Student: What is the target?

Tutor: It is a DUF7674 family protein from Rhodobacterales, possibly just one domain of it. The binder is a nanobody.

Student: Here is the target sequence: MAFGDLEDVEEVQEVQDIVEMYEDFREQYPELTKIADAVHVAVWDRVDEAIYCWFESLAEALNRQIGLADRNIDFTSVFSFFDGKYRKGSKDVKDCIDVSFVENLFWRVRQEDAAPVWDLLPEHLQELYLGFHGRPPPNGLA

And the starting nanobody: QVQLVESGGGLVQAEGSLRLSCLVSGDIVSRSSLGWYRQAPGKQREFVARINFLGRTDYADSVRGRFTISKDNSKKTLYLQMGSLQPEDTAVYYCRLVFRGNYWGQGTQVTVSS

A model of the two together, with the target as the first chain:
């Protein structure tokens, strides 16, 4: 394939099943969505651009919240949402949850902050994380 | 759809240096999470370095202080500057990019002789 297909990257259509997951999440978790959107638009022009990558923005937003003393995030609910979408989802949805969301959880999160949140992650999602990272968090700390 | 082409591998003596490059098809380097991974014969692929979509870098403990990941958005290229190379750094090095999918290059061999 020749290098001259650069314009095709900008014309890639969003996968509808992933768009549905994105829209369901935004409806169910509006406050967390605001935080994730702020991360996403630091790089992308619009919140609805590169929706596959939006789940990486969500993971980054969650990572920033994990150590906060006054956090109001129901991690059990959020993780259950993705567990349900994973179990019922298409190959594209499964890949998005695995690569964009789960893989990016816990980067630069201290063990004492990550451990109780890790315990809330359903077994299927823990298995995805371990399959890529080879170990439980922490990852990426100096 | 997205293609990654690694270059810059080769044979180098211990304590030497080498710079790997990864050319990315498409103008997406500035907006994507990118990384370097490596695999030695008979071993599992292991993380080496990443630069996430926000520009933050992370390194495996085994390379921290010796390797530097960087990118040049205008050249659509990811780099890995490897210094103080040791025989245990011998591996095939893979470029990886996440953009509406997970993309891997075909790898470039690095061999460090003692």
């Amino acid at each position: 394939m020749a290098f001259g297909d650069l314009e095709d990257v900008e014309e890639v259509q969003e996968v509808q099943d992933i768009v549905e997951m994105y829209e369901d999440f935004r409806e169910q978790y509006p406050e967390l969505t605001k935080i994730a959107d702020a991360v996403h638009v630091a790089v992308w022009d619009r919140v609805d651009e590169a929706i596959y990558c939006w789940f990486e923005s969500l993971a980054e937003a969650l990572n920033r919240q994990i150590g906060l003393a006054d956090r109001n995030i129901d991690f059990t609910s959020v993780f259950s949402f993705f567990d349900g979408k994973y179990r019922k989802g298409s190959k594209d949805v499964k890949d998005c949850i695995d690569v964009s969301f789960v893989e990016n959880l816990f980067w630069r999160v201290r063990q004492e902050d990550a451990a109780p949140v890790w315990d809330l992650l359903p077994e299927h999602l823990q298995e995805l994380y371990l399959g890529f990272h080879g170990r439980p968090p922490p990852n990426g700390l100096a | 759809q997205v293609q990654l082409v690694e270059s810059g591998g080769g044979l180098v003596q211990a304590e030497g240096s080498l710079r790997l490059s990864c050319l990315v098809s498409g103008d997406i380097v500035s907006r994507s999470s990118l990384g370097w991974y490596r695999q030695a014969p008979g071993k599992q692929r292991e993380f080496v370095a990443r630069i996430n979509f926000l520009g933050r870098t992370d390194y495996a403990d085994s390379v921290r202080g010796r390797f530097t990941i960087s990118k040049d958005n205008s050249k659509k290229t990811l780099y890995l500057q490897m210094g103080s190379l040791q025989p245990e750094d011998t591996a095939v090095y893979y470029c990886r990019l996440v953009f509406r999918g997970n993309y891997w290059g075909q790898g470039t061999q690095v061999t460090v002789s003692s």

Where does it sit?

Tutor: Across helices and loops bearing the target's acidic E14, E49, E56 and E103, aromatic W44, Y52, W107 and F132, and basic R108. Numbering is sequential along each chain, with no antibody scheme. All structures and binding effects here are computed predictions, not laboratory measurements.

Student: What does the binder change S33D do? That CDR1 serine hydrogen-bonds to the target's E56.

Tutor: The modelled interface deteriorates sharply, and no reliable pose emerges. Replacing a hydrogen-bond donor with a negative charge beside a glutamate probably causes repulsion.

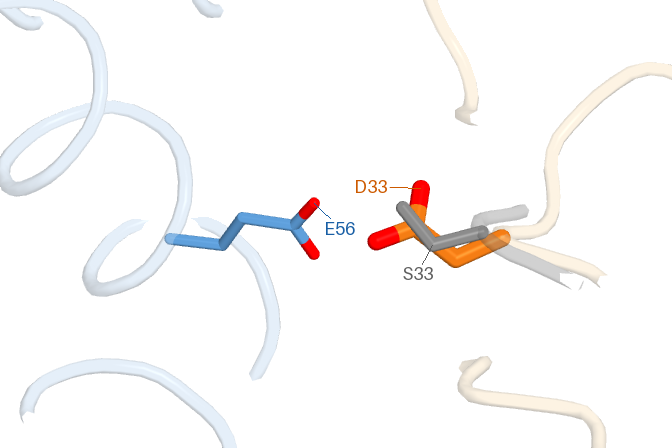
S33D beside the target's E56, with the old side chain gray, the new one orange and target residues blue. Here and below, any dashes link polar atoms that lie close in one sampled model; a bond that most other predictions lack is treated as absent in the text.

Student: And G101E, in CDR3, where the glycine only grazes the target's Y52?

Tutor: The modelled interface deteriorates badly, leaving the nanobody's placement uncertain. The loop may need glycine's small size or backbone freedom.

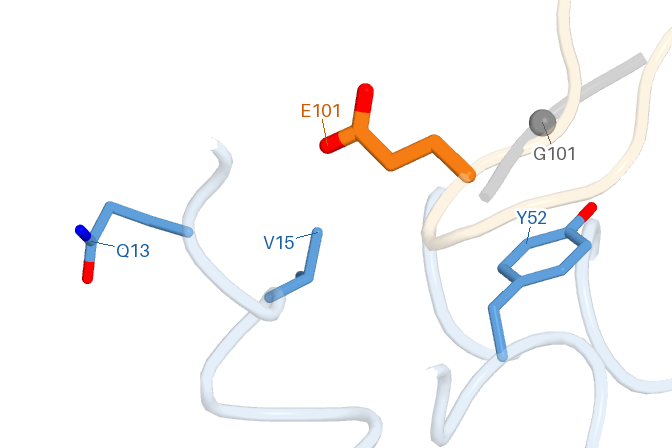
G101E with the target's Q13, V15 and Y52.

Student: D58 in CDR2 rests against the target's W107 and G140 and forms a salt bridge with R108. What about D58K?

Tutor: There is a large deterioration, with no dependable binding arrangement. Lysine would presumably repel the arginine that aspartate attracts.

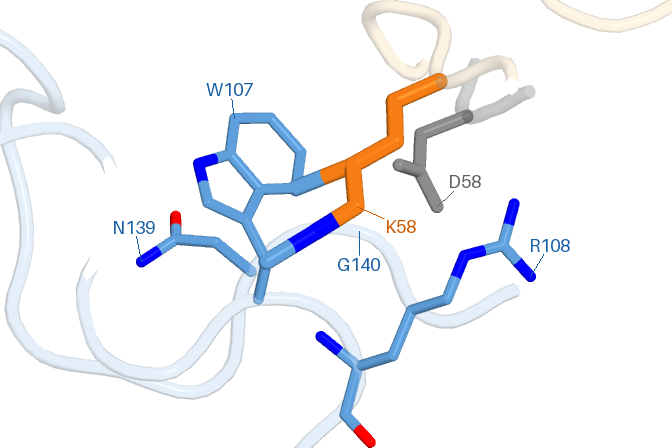
D58K with the target's W107, R108, N139 and G140.

Student: What about F53W? That CDR2 phenylalanine lies against the target's V39, V43, E56 and S57.

Tutor: The modelled interface deteriorates. Tryptophan contacts the target's H40, V43 and W44 instead. The binder's R31 loses V43 and its salt bridge to D45, and its L54 loses E60. The larger ring seems to disturb its neighbors.

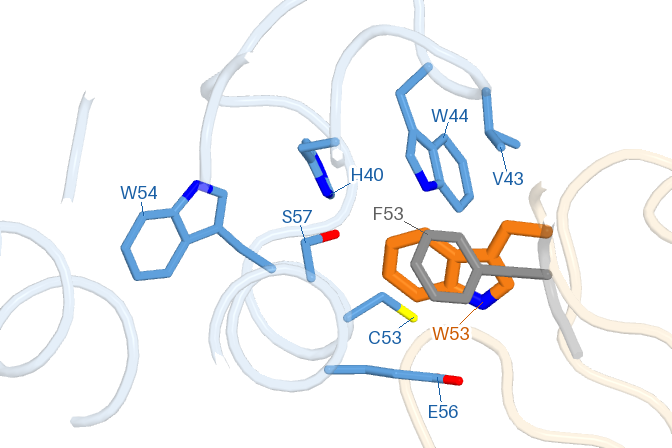
F53W with the target's H40, V43, W44, E56 and S57.

Student: How does G101P fare, replacing the glycine near the target's Y52?

Tutor: It brings a steep deterioration and no trustworthy pose. Proline restricts the backbone, perhaps ruling out a shape the loop needs.

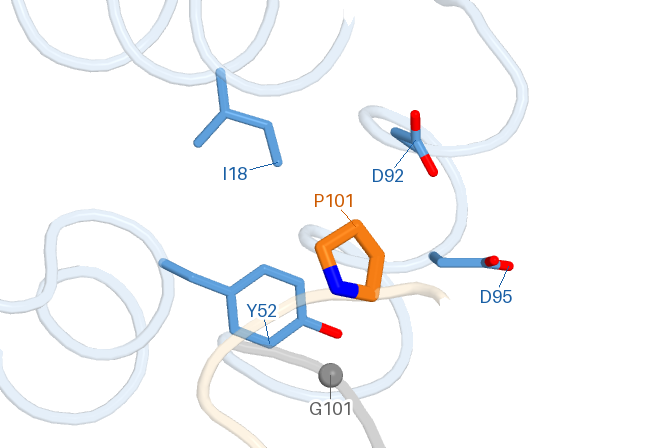
G101P with the target's I18, Y52, D92 and D95.

Student: R56 in CDR2 forms a salt bridge with the target's E60 and touches R108, a like charge. What does R56K do?

Tutor: The modelled interface deteriorates greatly, and the pose becomes unreliable. Lysine keeps the positive charge, so the contacts do not explain so large a drop.

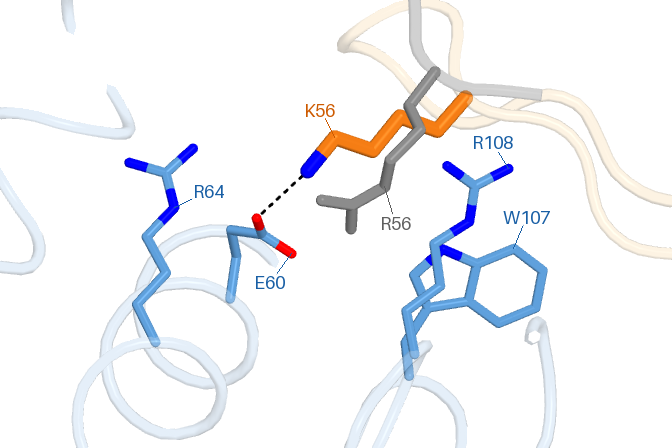
R56K with the target's E60, R64, W107 and R108.

Student: And G101I, putting a hydrophobic side chain where glycine skims the target's Y52?

Tutor: Again the deterioration is severe, with no convincing placement. Branched isoleucine may be too bulky or too stiff here.

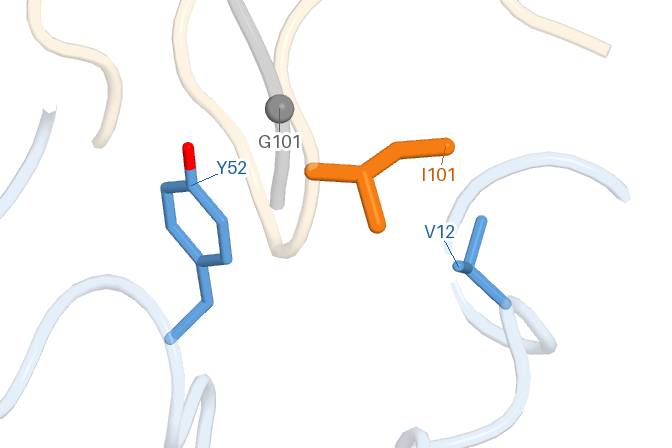
G101I with the target's V12 and Y52.

Student: What about G101Y, an aromatic ring at that same faint contact with Y52?

Tutor: The modelled interface deteriorates heavily and yields no credible pose. Four very different replacements fare alike, suggesting that glycine itself matters.

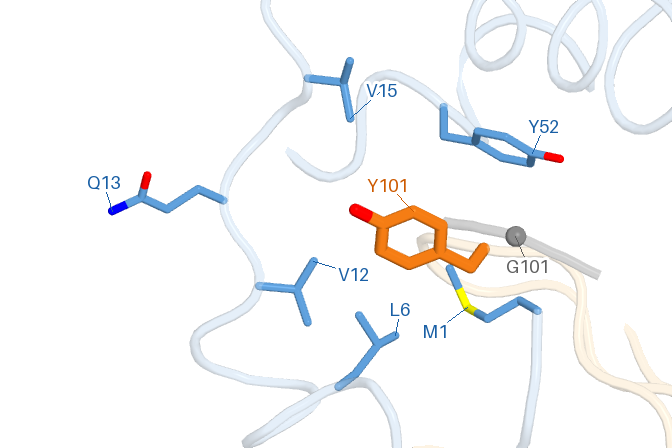
G101Y with the target's L6, V12, Q13, V15 and Y52.

Student: N52 in CDR2 just brushes the target's E56 and E60. What happens with N52G?

Tutor: A major deterioration follows, with the pose in doubt. Such light contacts do not account for it, though the asparagine might support its own loop. The starting design is still the current lead.

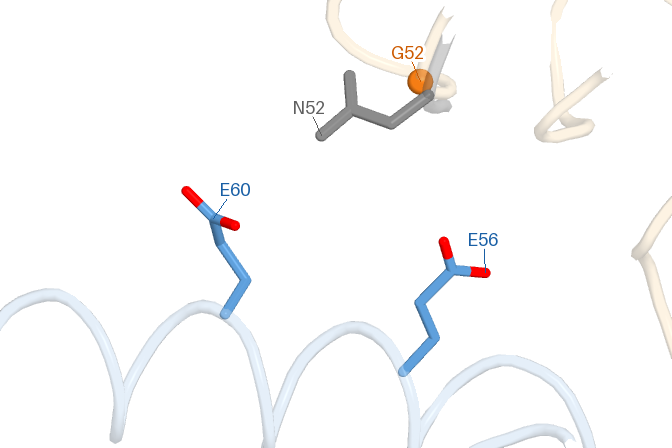
N52G laid onto the earlier design's pose, with the target's E56 and E60.

Student: What of R56D, replacing the arginine that pairs with the target's E60 and sits near R108?

Tutor: The modelled interface improves, and this variant becomes the current lead. D56 lies against the target's W107 and R108, and the binder's R50 gains a salt bridge to E103. The E60 bridge goes, as do the binder's D58 bridge to R108 and F47 contact with W107. Removing a positive charge beside R108, which lysine does not do, probably outweighs those losses.

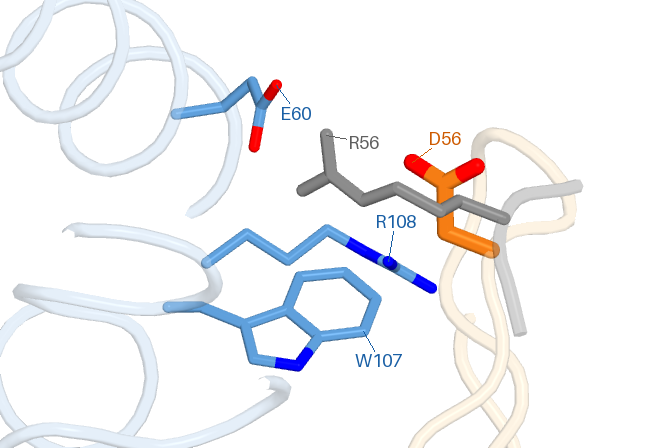
R56D with the target's E60, W107 and R108.

Student: On that lead, what does L54Y do? The CDR2 leucine touches the target's E60.

Tutor: The modelled interface deteriorates. Tyrosine keeps E60, reaches the target's V39 and V43, and hydrogen-bonds to S57. But the binder's F53 loses V39, D58 loses G140 and F99 loses V9. The ring may win its contacts by displacing others.

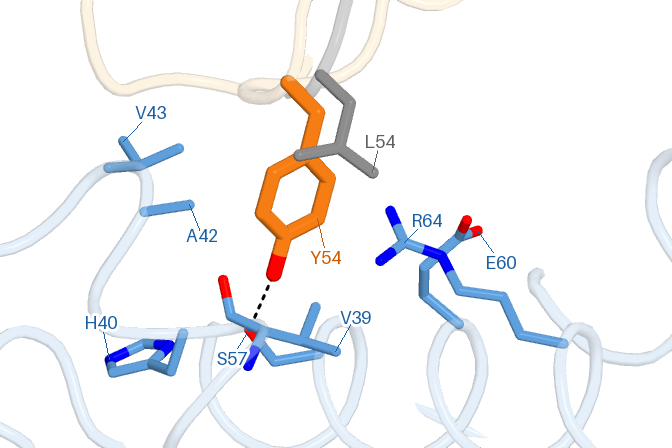
L54Y with the target's V39, V43, S57 and E60.

Student: N102 in CDR3 leans on the target's V99. How about N102K?

Tutor: This improves the modelled interface and joins R56D in the current lead. Lysine keeps V99 and adds a salt bridge to the target's D95, although the binder's D58 loses G140. The likely benefit is a long side chain carrying a positive charge out to the aspartate.

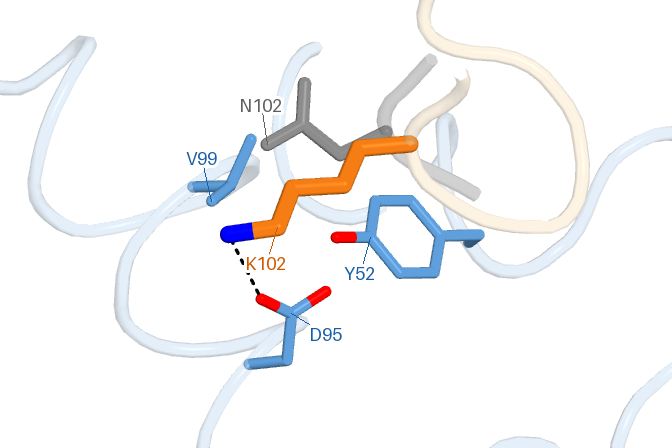
N102K with the target's Y52, D95 and V99.

Student: And D58E, now that the aspartate touches just the target's W107?

Tutor: The modelled interface is essentially unchanged, so the current lead keeps D58. Glutamate retains W107 and adds a hydrogen bond to the target's H133. Either acid seems acceptable.

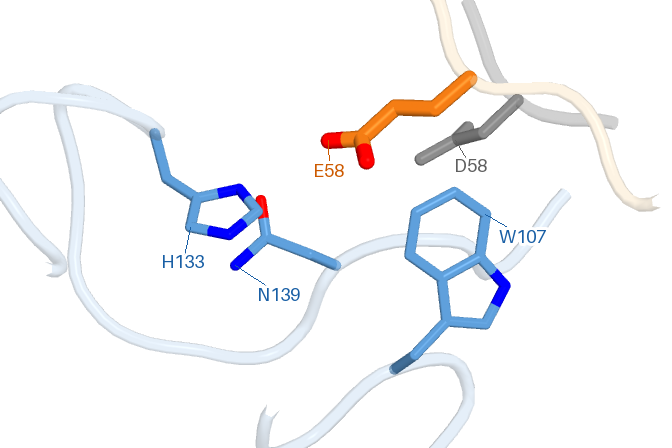
D58E with the target's W107, H133 and N139.

Student: What about F53G? The ring currently contacts the target's V39, V43, E56, S57 and E60.

Tutor: The modelled interface improves, and the current lead takes on this change too. Glycine hardly reaches the target's V43, but the binder's L54 now settles against it. Together with the tryptophan result, this suggests that bulk here obstructs the loop's fit.

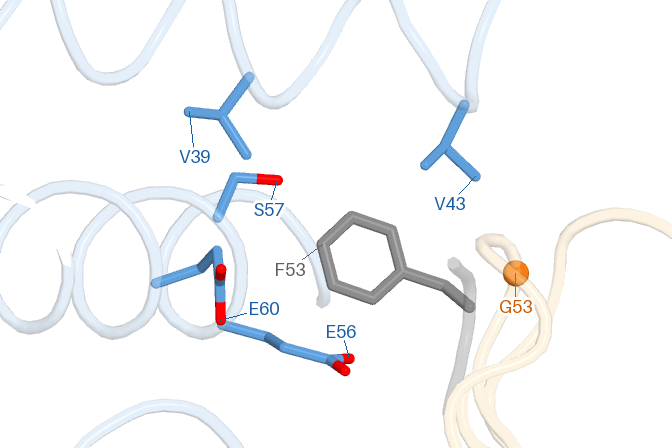
F53G with the target's V39, V43, E56, S57 and E60.

Student: In this lead, D58 touches the target's W107 and again forms a salt bridge with R108. What does D58P do?

Tutor: The modelled interface deteriorates. Proline keeps W107 but loses the bridge, while the binder's S33 loses its hydrogen bond to E56 and its R50 loses W107. The missing charge and stiffer backbone may both contribute.

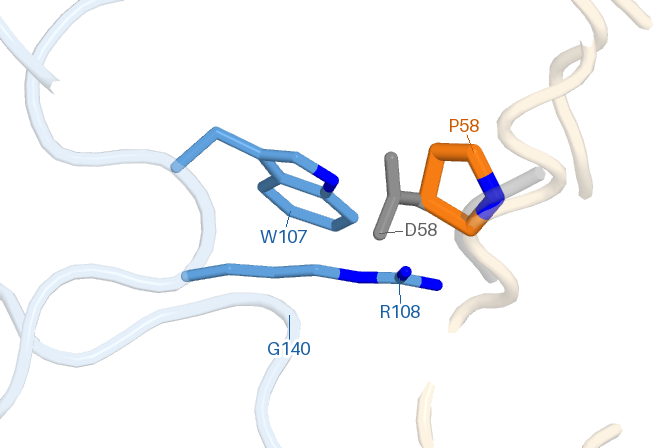
D58P with the target's W107, R108 and G140.

Student: Which design is best overall?

Tutor: F53G/R56D/N102K, whose modelled interface is greatly improved over the start and confidently predicted. Its sequence is: QVQLVESGGGLVQAEGSLRLSCLVSGDIVSRSSLGWYRQAPGKQREFVARINGLGDTDYADSVRGRFTISKDNSKKTLYLQMGSLQPEDTAVYYCRLVFRGKYWGQGTQVTVSS

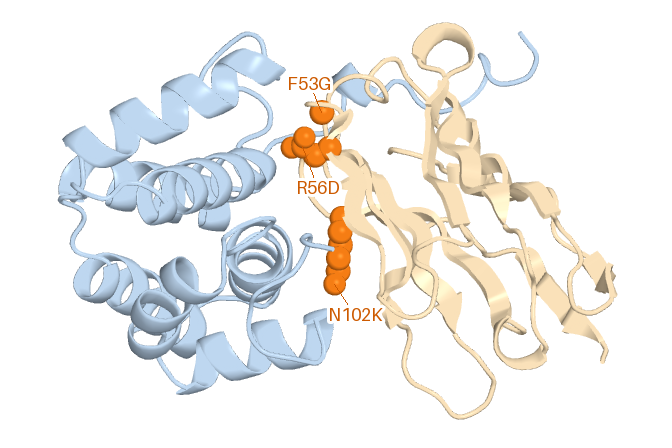
The final complex, with the target pale blue, the binder pale orange and side chains that differ from the start as orange spheres.

Student: So what does this target want from a binder?

Tutor: The predictions favor complementary charges. The binder's acidic D56 and D58 both pair with the target's R108, and glutamate also appears tolerable at 58. The binder's K102 pairs with D95, and its S33 offers a neutral hydrogen bond to E56.

Other modelled contacts are untested by any change. The binder's R31 pairs with D45 and E49, R96 with E103, and R100 with E14. Its aromatic Y37 and F47 cover F132, with F47 also on W107, and F99 meets W44.

For shape, the predictions favor glycine at binder positions 53 and 101, asparagine at 52, and leucine at 54 against the target's V43. They disfavor aspartate at 33, positive charge at 56 or 58, proline at 58, and large rings at 53 or 54, even when those rings add contacts.